# Nanobody substitutions against an ABM domain-containing protein

The target was an ABM domain-containing protein from a Deltaproteobacteria bacterium.

Target sequence: MSVKVAILAMVIGAVPAAPRSGGTTARIARVWNGQVSSARADEYERYLYDNGIKALRRTRGNLGAQMFRRAAGERAYFVVISYWPSEESIRAWAGENLTKTRMLPRDPEFLIDPETEVKHYVIAADER

Starting nanobody, numbered sequentially along the chain: EVQLVESGGGLVQAGGSLRLSCVASGITLGNNLAAWYRQPPGNERDWVATIDGDIKVYADSVKGRFTVSRDNAKNTLYLQMNSLEPEDTATYYCWDAYENIWGQGTLVTVSS

The predicted pose of the binder on its target:
């Protein structure tokens, strides 16, 4: 059988006996990237928190969200990582096409060359 | 094949009213996030109003005068514009966040 079958069996039957915070373990990270003008970065951060992070945290199945910010000259770069128990659970946020970017109300005012596709990652290790 | 088509623009005197429509085809609007933007002559596109499920949010310049709504049976987004001012002169666009698509726009001219 493939390594994927062994991983699935381990998730179902093996180590879940180990203590886990909150009862449900994040298995998938959805990693969103965006860039805005540095001149609007503070405004965008507040907007992204209020409309992105808060909305993610209210979405059924969401296990967490983080926002990262990096300045680089005339641009500010943002990364939002959201945590989910399965890729399917992301449907409550992203809709039918799971990798499609979910645009927020005023994204067209801020985002420069926005992503059209958002990548998902299996969390291979989590040492926090 | 996926389209948004605005209509209802035109010339109106200050203080007047217009209702803009945005008919979607090839997608179902449903309760998804949608918005109205406007582009005044020679200026950048400005946010006007957003509808997301039951939540409606407005730019300060239009609060109390404009109302966004939708009719899912007609797959149509509306913008009711009351107490129009010359500063409201612009091409108005609807936007669907799910597909990240725009309509072609409808021109509103408010004369004094």
């Amino acid at each position: 059988m493939s390594v994927k079958v062994a991983i699935l069996a381990m998730v179902i039957g093996a180590v879940p006996a180990a203590p886990r915070s909150g009862g449900t373990t994040a298995r998938i990270a959805r990693v969103w990237n965006g860039q805005v003008s540095s001149a609007r970065a503070d405004e965008y951060e507040r907007y992204l928190y209020d409309n992105g992070i808060k909305a993610l945290r209210r979405t059924r199945g969401n296990l967490g969200a983080q926002m990262f910010r990096r300045a680089a000259g005339e641009r500010a770069y943002f990364v939002v990582i959201s945590y989910w128990p399965s890729e399917e659970s992301i449907r409550a946020w992203a809709g039918e096409n799971l990798t499609k970017t979910r645009m927020l109300p005023r994204d067209p005012e801020f985002l420069i060359d926005p992503e059209t596709e958002v990548k998902h990652y299996v969390i291979a290790a989590d040492e926090r | 094949e996926v389209q948004l088509v605005e209509s209802g623009g035109g010339l109106v005197q200050a203080g007047g009213s217009l209702r803009l429509s945005c008919v979607a085809s090839g997608i179902t609007l449903g309760n998804n996030l949608a918005a109205w933007y406007r582009q005044p002559p020679g200026n950048e596109r400005d946010w006007v109003a957003t509808i997301d499920g039951d939540i409606k949010v407005y730019a300060d310049s239009v609060k109390g005068r404009f109302t966004v709504s939708r009719d899912n049976a007609k797959n149509t987004l509306y913008l009711q514009m009351n107490s129009l001012e010359p500063e409201d002169t612009a091409t108005y666009y609807c936007w669907d966040a799910y597909e990240n698509i725009w309509g072609q726009g409808t021109l509103v001219t408010v004369s004094s």

All structures and outcomes here are a model's predictions, plausible but never measured.

## Variant 1: V57L

V57L left predicted affinity about the same. Neither valine nor the longer leucine made steady contact with the target from this CDR2 position. The starting design remained the incumbent, the best so far.

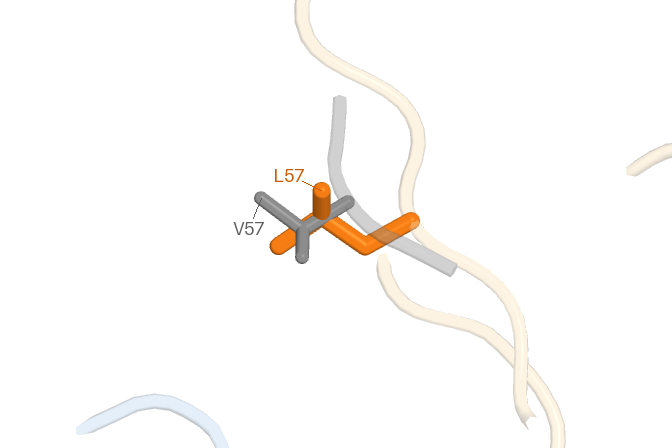
V57L, with the old side chain gray and the new one orange; target residues, blue in the close-ups, are too distant to appear here. These views use one predicted model apiece and draw its polar contacts as dashes; a bond that most other predictions lack is treated as absent in the text.

## Variant 2: D52W

With D52W, the nanobody was less likely to bind, by the model. The CDR2 aspartate had made no lasting contact, and with tryptophan the complex could not be placed reliably. A bulky ring may have been hard to accommodate in these surroundings. The substitution was dropped.

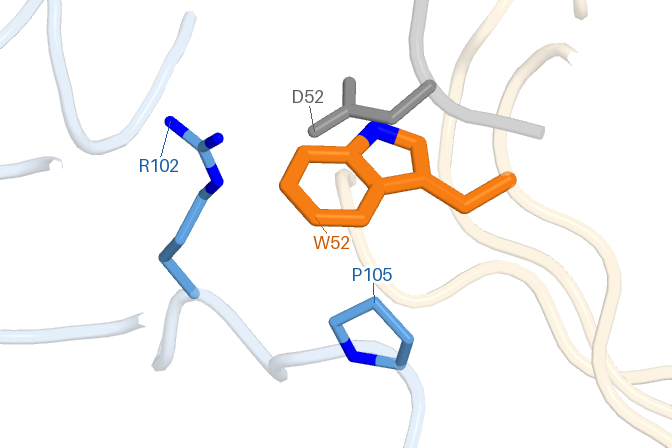
D52W beside target R102 and P105.

## Variant 3: L33Q + D52G + A97E + E99G

L33Q + D52G + A97E + E99G was predicted to bind worse. In the incumbent, CDR1 residue L33 lay against target L104 and P105, while in CDR3, A97 grazed target M103 and E99 formed a salt bridge with target K100. The variant had no dependable pose. Making a hydrophobic contact polar or removing the charge pair could each have hurt, and none of the substitutions was kept.

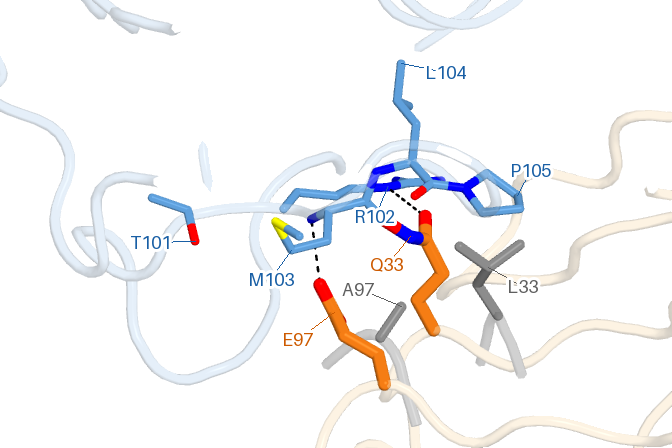
L33Q and A97E near target residues T101 to P105.

## Variant 4: N100G

N100G increased predicted affinity. The CDR3 asparagine had rested on target M103, whereas glycine only brushed target T116. The gains came elsewhere: binder L33 packed against target P108, Y37 hydrogen-bonded to that proline's backbone, and W95 reached target P114. Glycine has no side chain and permits unusual backbone angles, so it may have let the surfaces settle together. This variant became the incumbent.

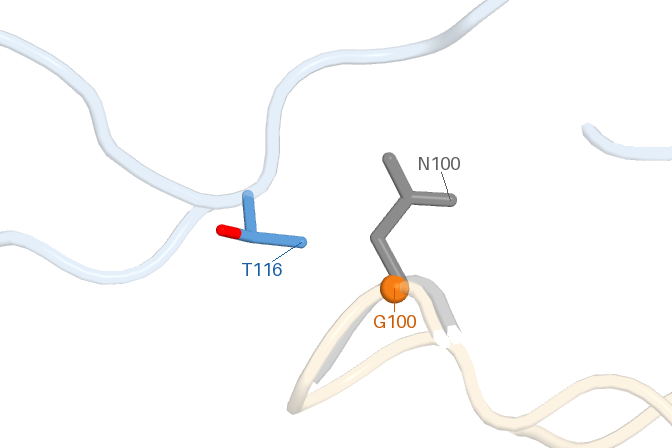
N100G near target T116, with the old binder superimposed on the new pose.

## Variant 5: A34M

The modelled interaction got stronger with A34M. Neither residue at this CDR1 position touched the target consistently, so contacts did not explain the gain. Methionine may have filled space within the nanobody and supported the neighbouring residues. A34M was carried forward.

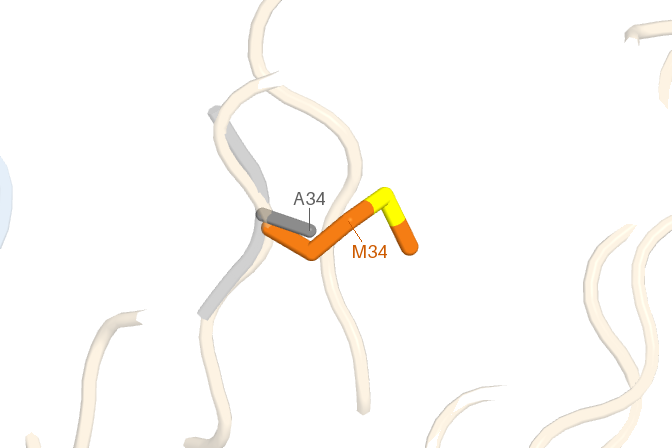
A34M, with no target residue near enough to draw.

## Variant 6: L33M + D52W + V57L + Y98S

L33M + D52W + V57L + Y98S was predicted to bind better. Binder L33 had by now been resting on target M103 and P108, and methionine added P105. In CDR2, W52 packed against target M103 and P105, and L57 against target P105 and R106, where the old side chains had made only glancing contact. Binder Y37 also gained packing on target P108.

In CDR3, S98 kept a backbone hydrogen bond to target K100 but gave up the tyrosine's packing there and its hydrogen bond to target N97. Binder I55 left target P105, and binder E99 lost its salt bridge.

Fuller nonpolar coverage of the target's methionine and prolines probably outweighed these losses, though no single substitution could be credited. D52W and V57L had not helped individually in the starting design, which suggested that their value depended on context. The whole set entered the incumbent.

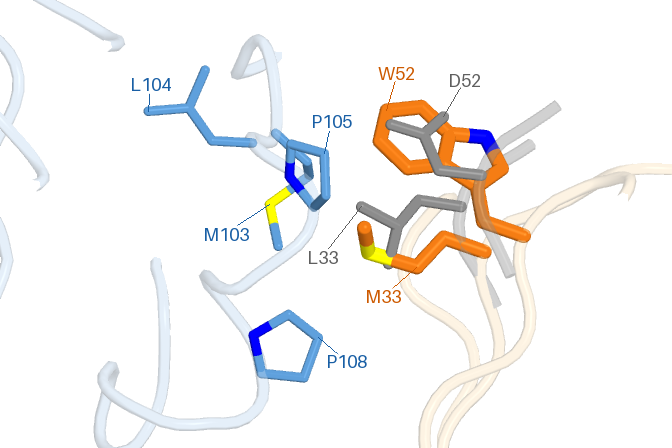
L33M and D52W with target M103, L104, P105 and P108.

## Variant 7: N31D

N31D made no appreciable difference to predicted affinity. This CDR1 position stayed clear of the target with either side chain, so the new negative charge had no evident partner there. The incumbent kept N31.

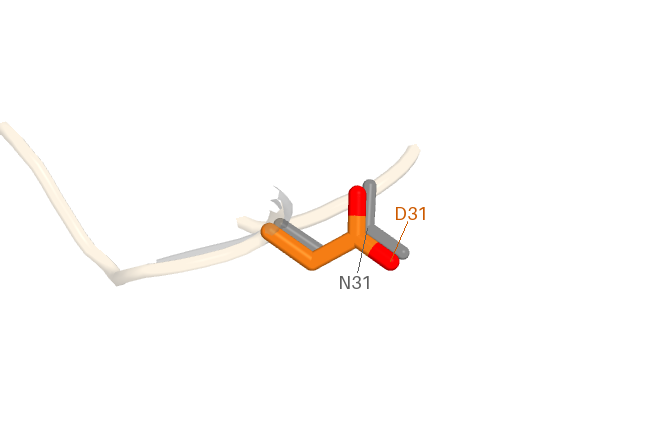
N31D, with no target residue in drawing range.

## Variant 8: E99S

Predicted affinity decreased sharply with E99S. Glutamate and serine both only skimmed target T116, but the pose shifted and binder Y37 stopped packing on target P108. The salt bridge to target K100 had already gone, so its loss could not be the cause. The glutamate may have helped position CDR3 indirectly, and it was retained.

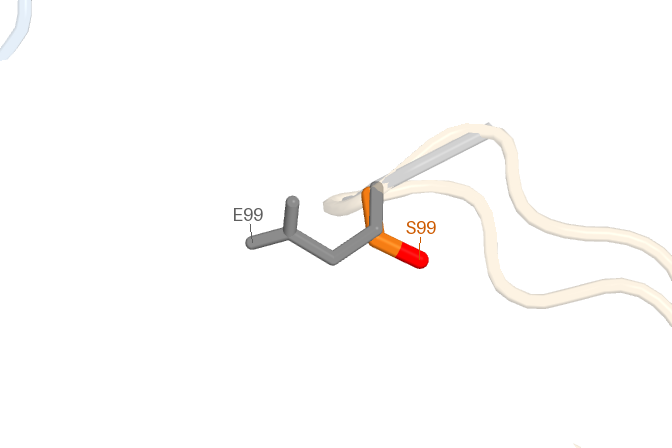
E99S, with no target residue close enough to show.

## Variant 9: M33L + W52D + L57V + G100N

M33L + W52D + L57V + G100N made the modelled interaction much weaker. These reversions to starting residues cost binder positions 33 and 57 their packing on target P105, and left D52 only faintly touching target M103 and P105. Binder I55 returned to target P105 and N100 leaned on target T116, apparently without compensating. Thinner coverage of P105 was a plausible cause, though the substitutions could not be separated. The incumbent stood.

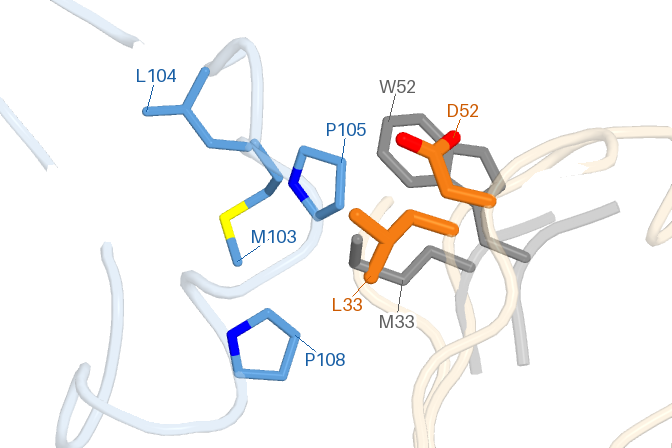
M33L and W52D alongside target M103, L104, P105 and P108.

## Variant 10: K56I

By the model, K56I was about as likely to bind as the incumbent. Although it sat next to binder L57 in CDR2, neither lysine nor isoleucine engaged the target steadily. Extra hydrophobicity seemed to offer nothing without a surface to cover, and K56 stayed.

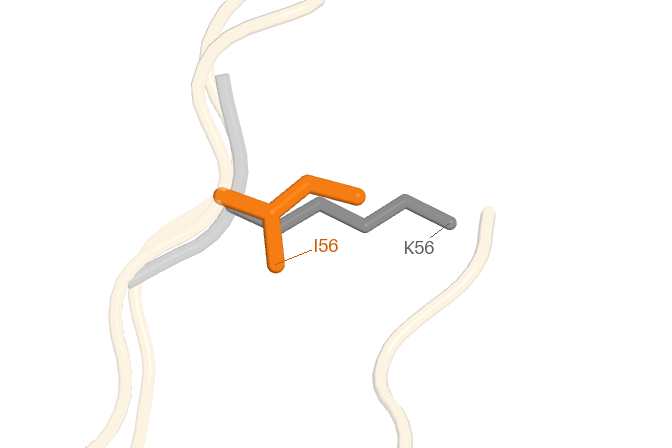
K56I, with no target residue nearby to draw.

## Variant 11: A35G + T50D + W52Y + L57Y

A35G + T50D + W52Y + L57Y was far less likely to bind, by the model. Binder A35 and T50 had lightly touched target P108, with T50 also near P105, while W52 and L57 covered target M103, P105 and R106. No reliable pose emerged for the variant. Placing a charge beside the prolines or reshaping the CDR2 packing might have been responsible. The set was discarded.

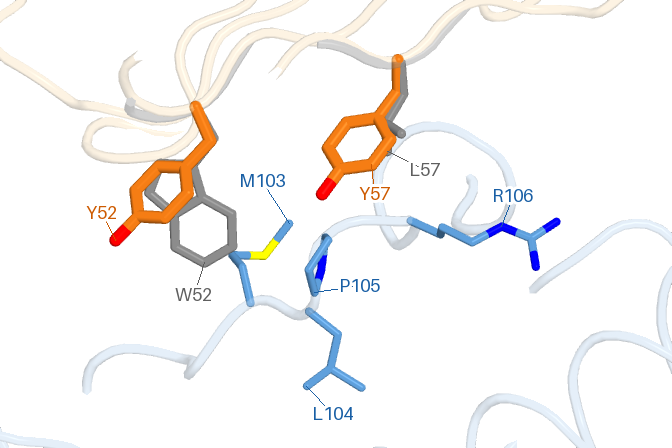
W52Y and L57Y by target M103 to R106, with the variant superimposed on the earlier design's pose.

## Variant 12: W52K

W52K was predicted to bind much worse. The tryptophan had lain across target M103 and P105, and with lysine the model found no convincing arrangement of the complex. A flexible, charged chain was probably a poor replacement for a broad ring on this nonpolar patch. The incumbent kept W52.

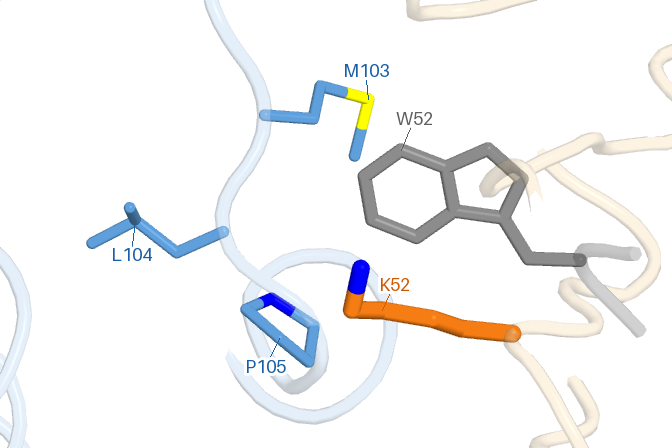
W52K next to target M103, L104 and P105.

## Variant 13: L57F + A97V + E99T + G100I

A large decrease in predicted affinity followed L57F + A97V + E99T + G100I. Binder L57 had packed on target P105 and R106, and the three CDR3 residues had just reached target T116, with A97 also near M103. The variant's pose was too uncertain to give contacts. Three β-branched residues may have constrained CDR3, but replacing E99 had been costly even alone. Nothing was carried forward.

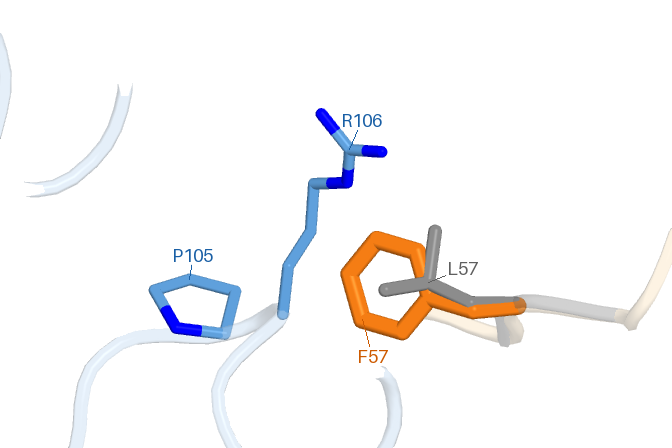
L57F by target P105 and R106, with the variant overlaid on the earlier design's pose.

## Variant 14: A97Y

With A97Y, the modelled interaction became far weaker. Alanine had only grazed target M103 and T116. Tyrosine packed on both and on target K100, made a backbone hydrogen bond with K100, and hydrogen-bonded to the backbone of target T101. Binder E44 also gained a salt bridge with target R75.

However, binder W95 lost its packing on target P108. The larger residue may have won contacts at the edge by disturbing the centre of the interface. A97 was kept.

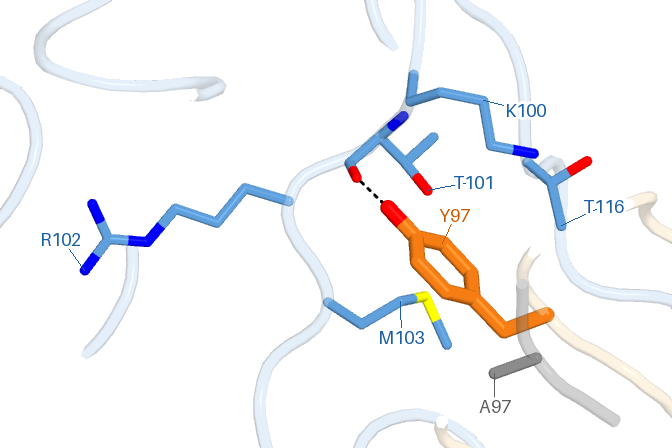
A97Y among target K100, T101, R102, M103 and T116.

## Variant 15: A35V + L57Y + A97P + S98Y

Predicted affinity decreased with A35V + L57Y + A97P + S98Y. Binder V35, P97 and Y98 gained packing on target P108, M103 and K100 respectively, and the salt bridge from binder E44 to target R75 appeared again. But Y57 held target P105 without R106, binder W52 came off target M103, and binder W95 came off target P108. The additions apparently failed to make up for the displaced tryptophans, and the incumbent was unchanged.

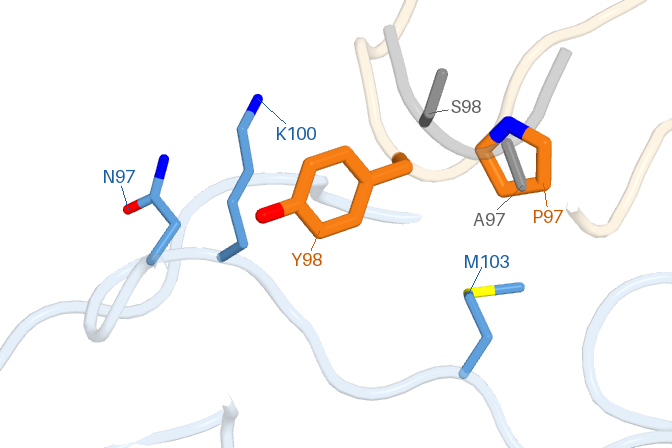
S98Y and A97P with target N97, K100 and M103.

## Variant 16: M33L

M33L alone was predicted to bind far worse. Methionine had spanned target M103, P105 and P108, whereas leucine reached only P108. Binder A97 gained packing on target M103, but W95 again lost target P108. In this background, methionine's longer, unbranched chain seemed to fit the patch in a way that leucine could not. M33 stayed.

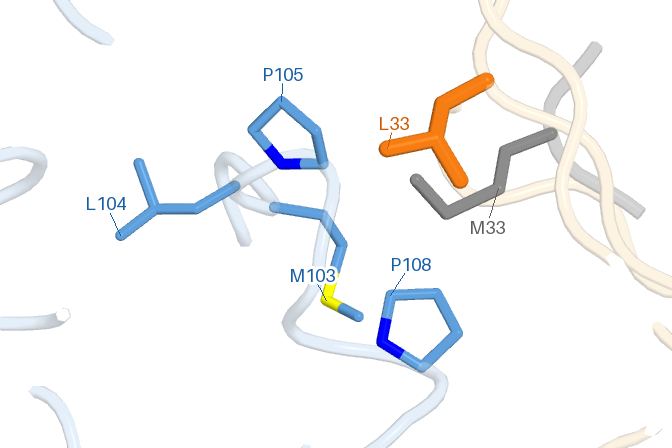
M33L facing target M103, L104, P105 and P108.

## The final design and the target's preferences

The best design was variant 6, carrying L33M + A34M + D52W + V57L + Y98S + N100G relative to the start. It was predicted to bind far better than the starting nanobody, with a confidently modelled interface.

Final sequence: EVQLVESGGGLVQAGGSLRLSCVASGITLGNNMMAWYRQPPGNERDWVATIWGDIKLYADSVKGRFTVSRDNAKNTLYLQMNSLEPEDTATYYCWDASEGIWGQGTLVTVSS

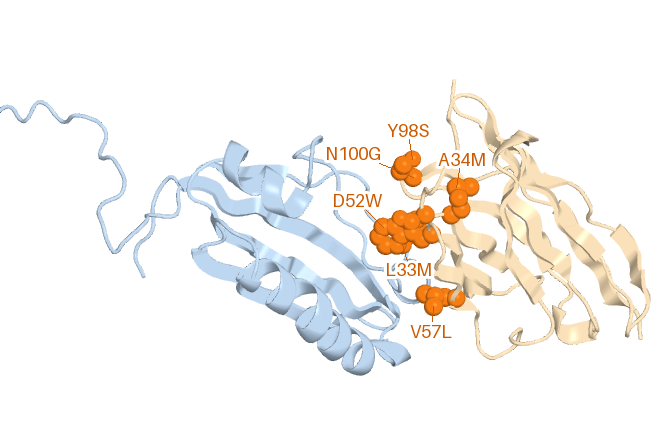
The final complex, with the target pale blue, the binder pale orange and the side chains that differ from the start as orange spheres.

The predictions favored nonpolar coverage of target M103, P105 and P108. That meant a flexible methionine at binder position 33 and a broad tryptophan at 52, both supported by single substitutions in the final background. Leucine at 57, never tested alone in that background, extended the coverage to target R106.

Binder aromatics surrounded target P108: Y37 also hydrogen-bonded to its backbone, W47 also reached target E109, and W95 also lay on target M103 and P114. Binder S98 supplied a backbone hydrogen bond to target K100. Less directly, the model preferred M34, E99 and G100 in the binder, and was indifferent to the changes tried at 31 and 56.

The predictions argued against lysine at binder position 52, leucine at 33, serine at 99 and a bulky ring at 97. Above all, they disfavored trading central packing for peripheral contacts: every variant seen to take binder W95 off target P108 was predicted to bind worse, even when it gained a salt bridge.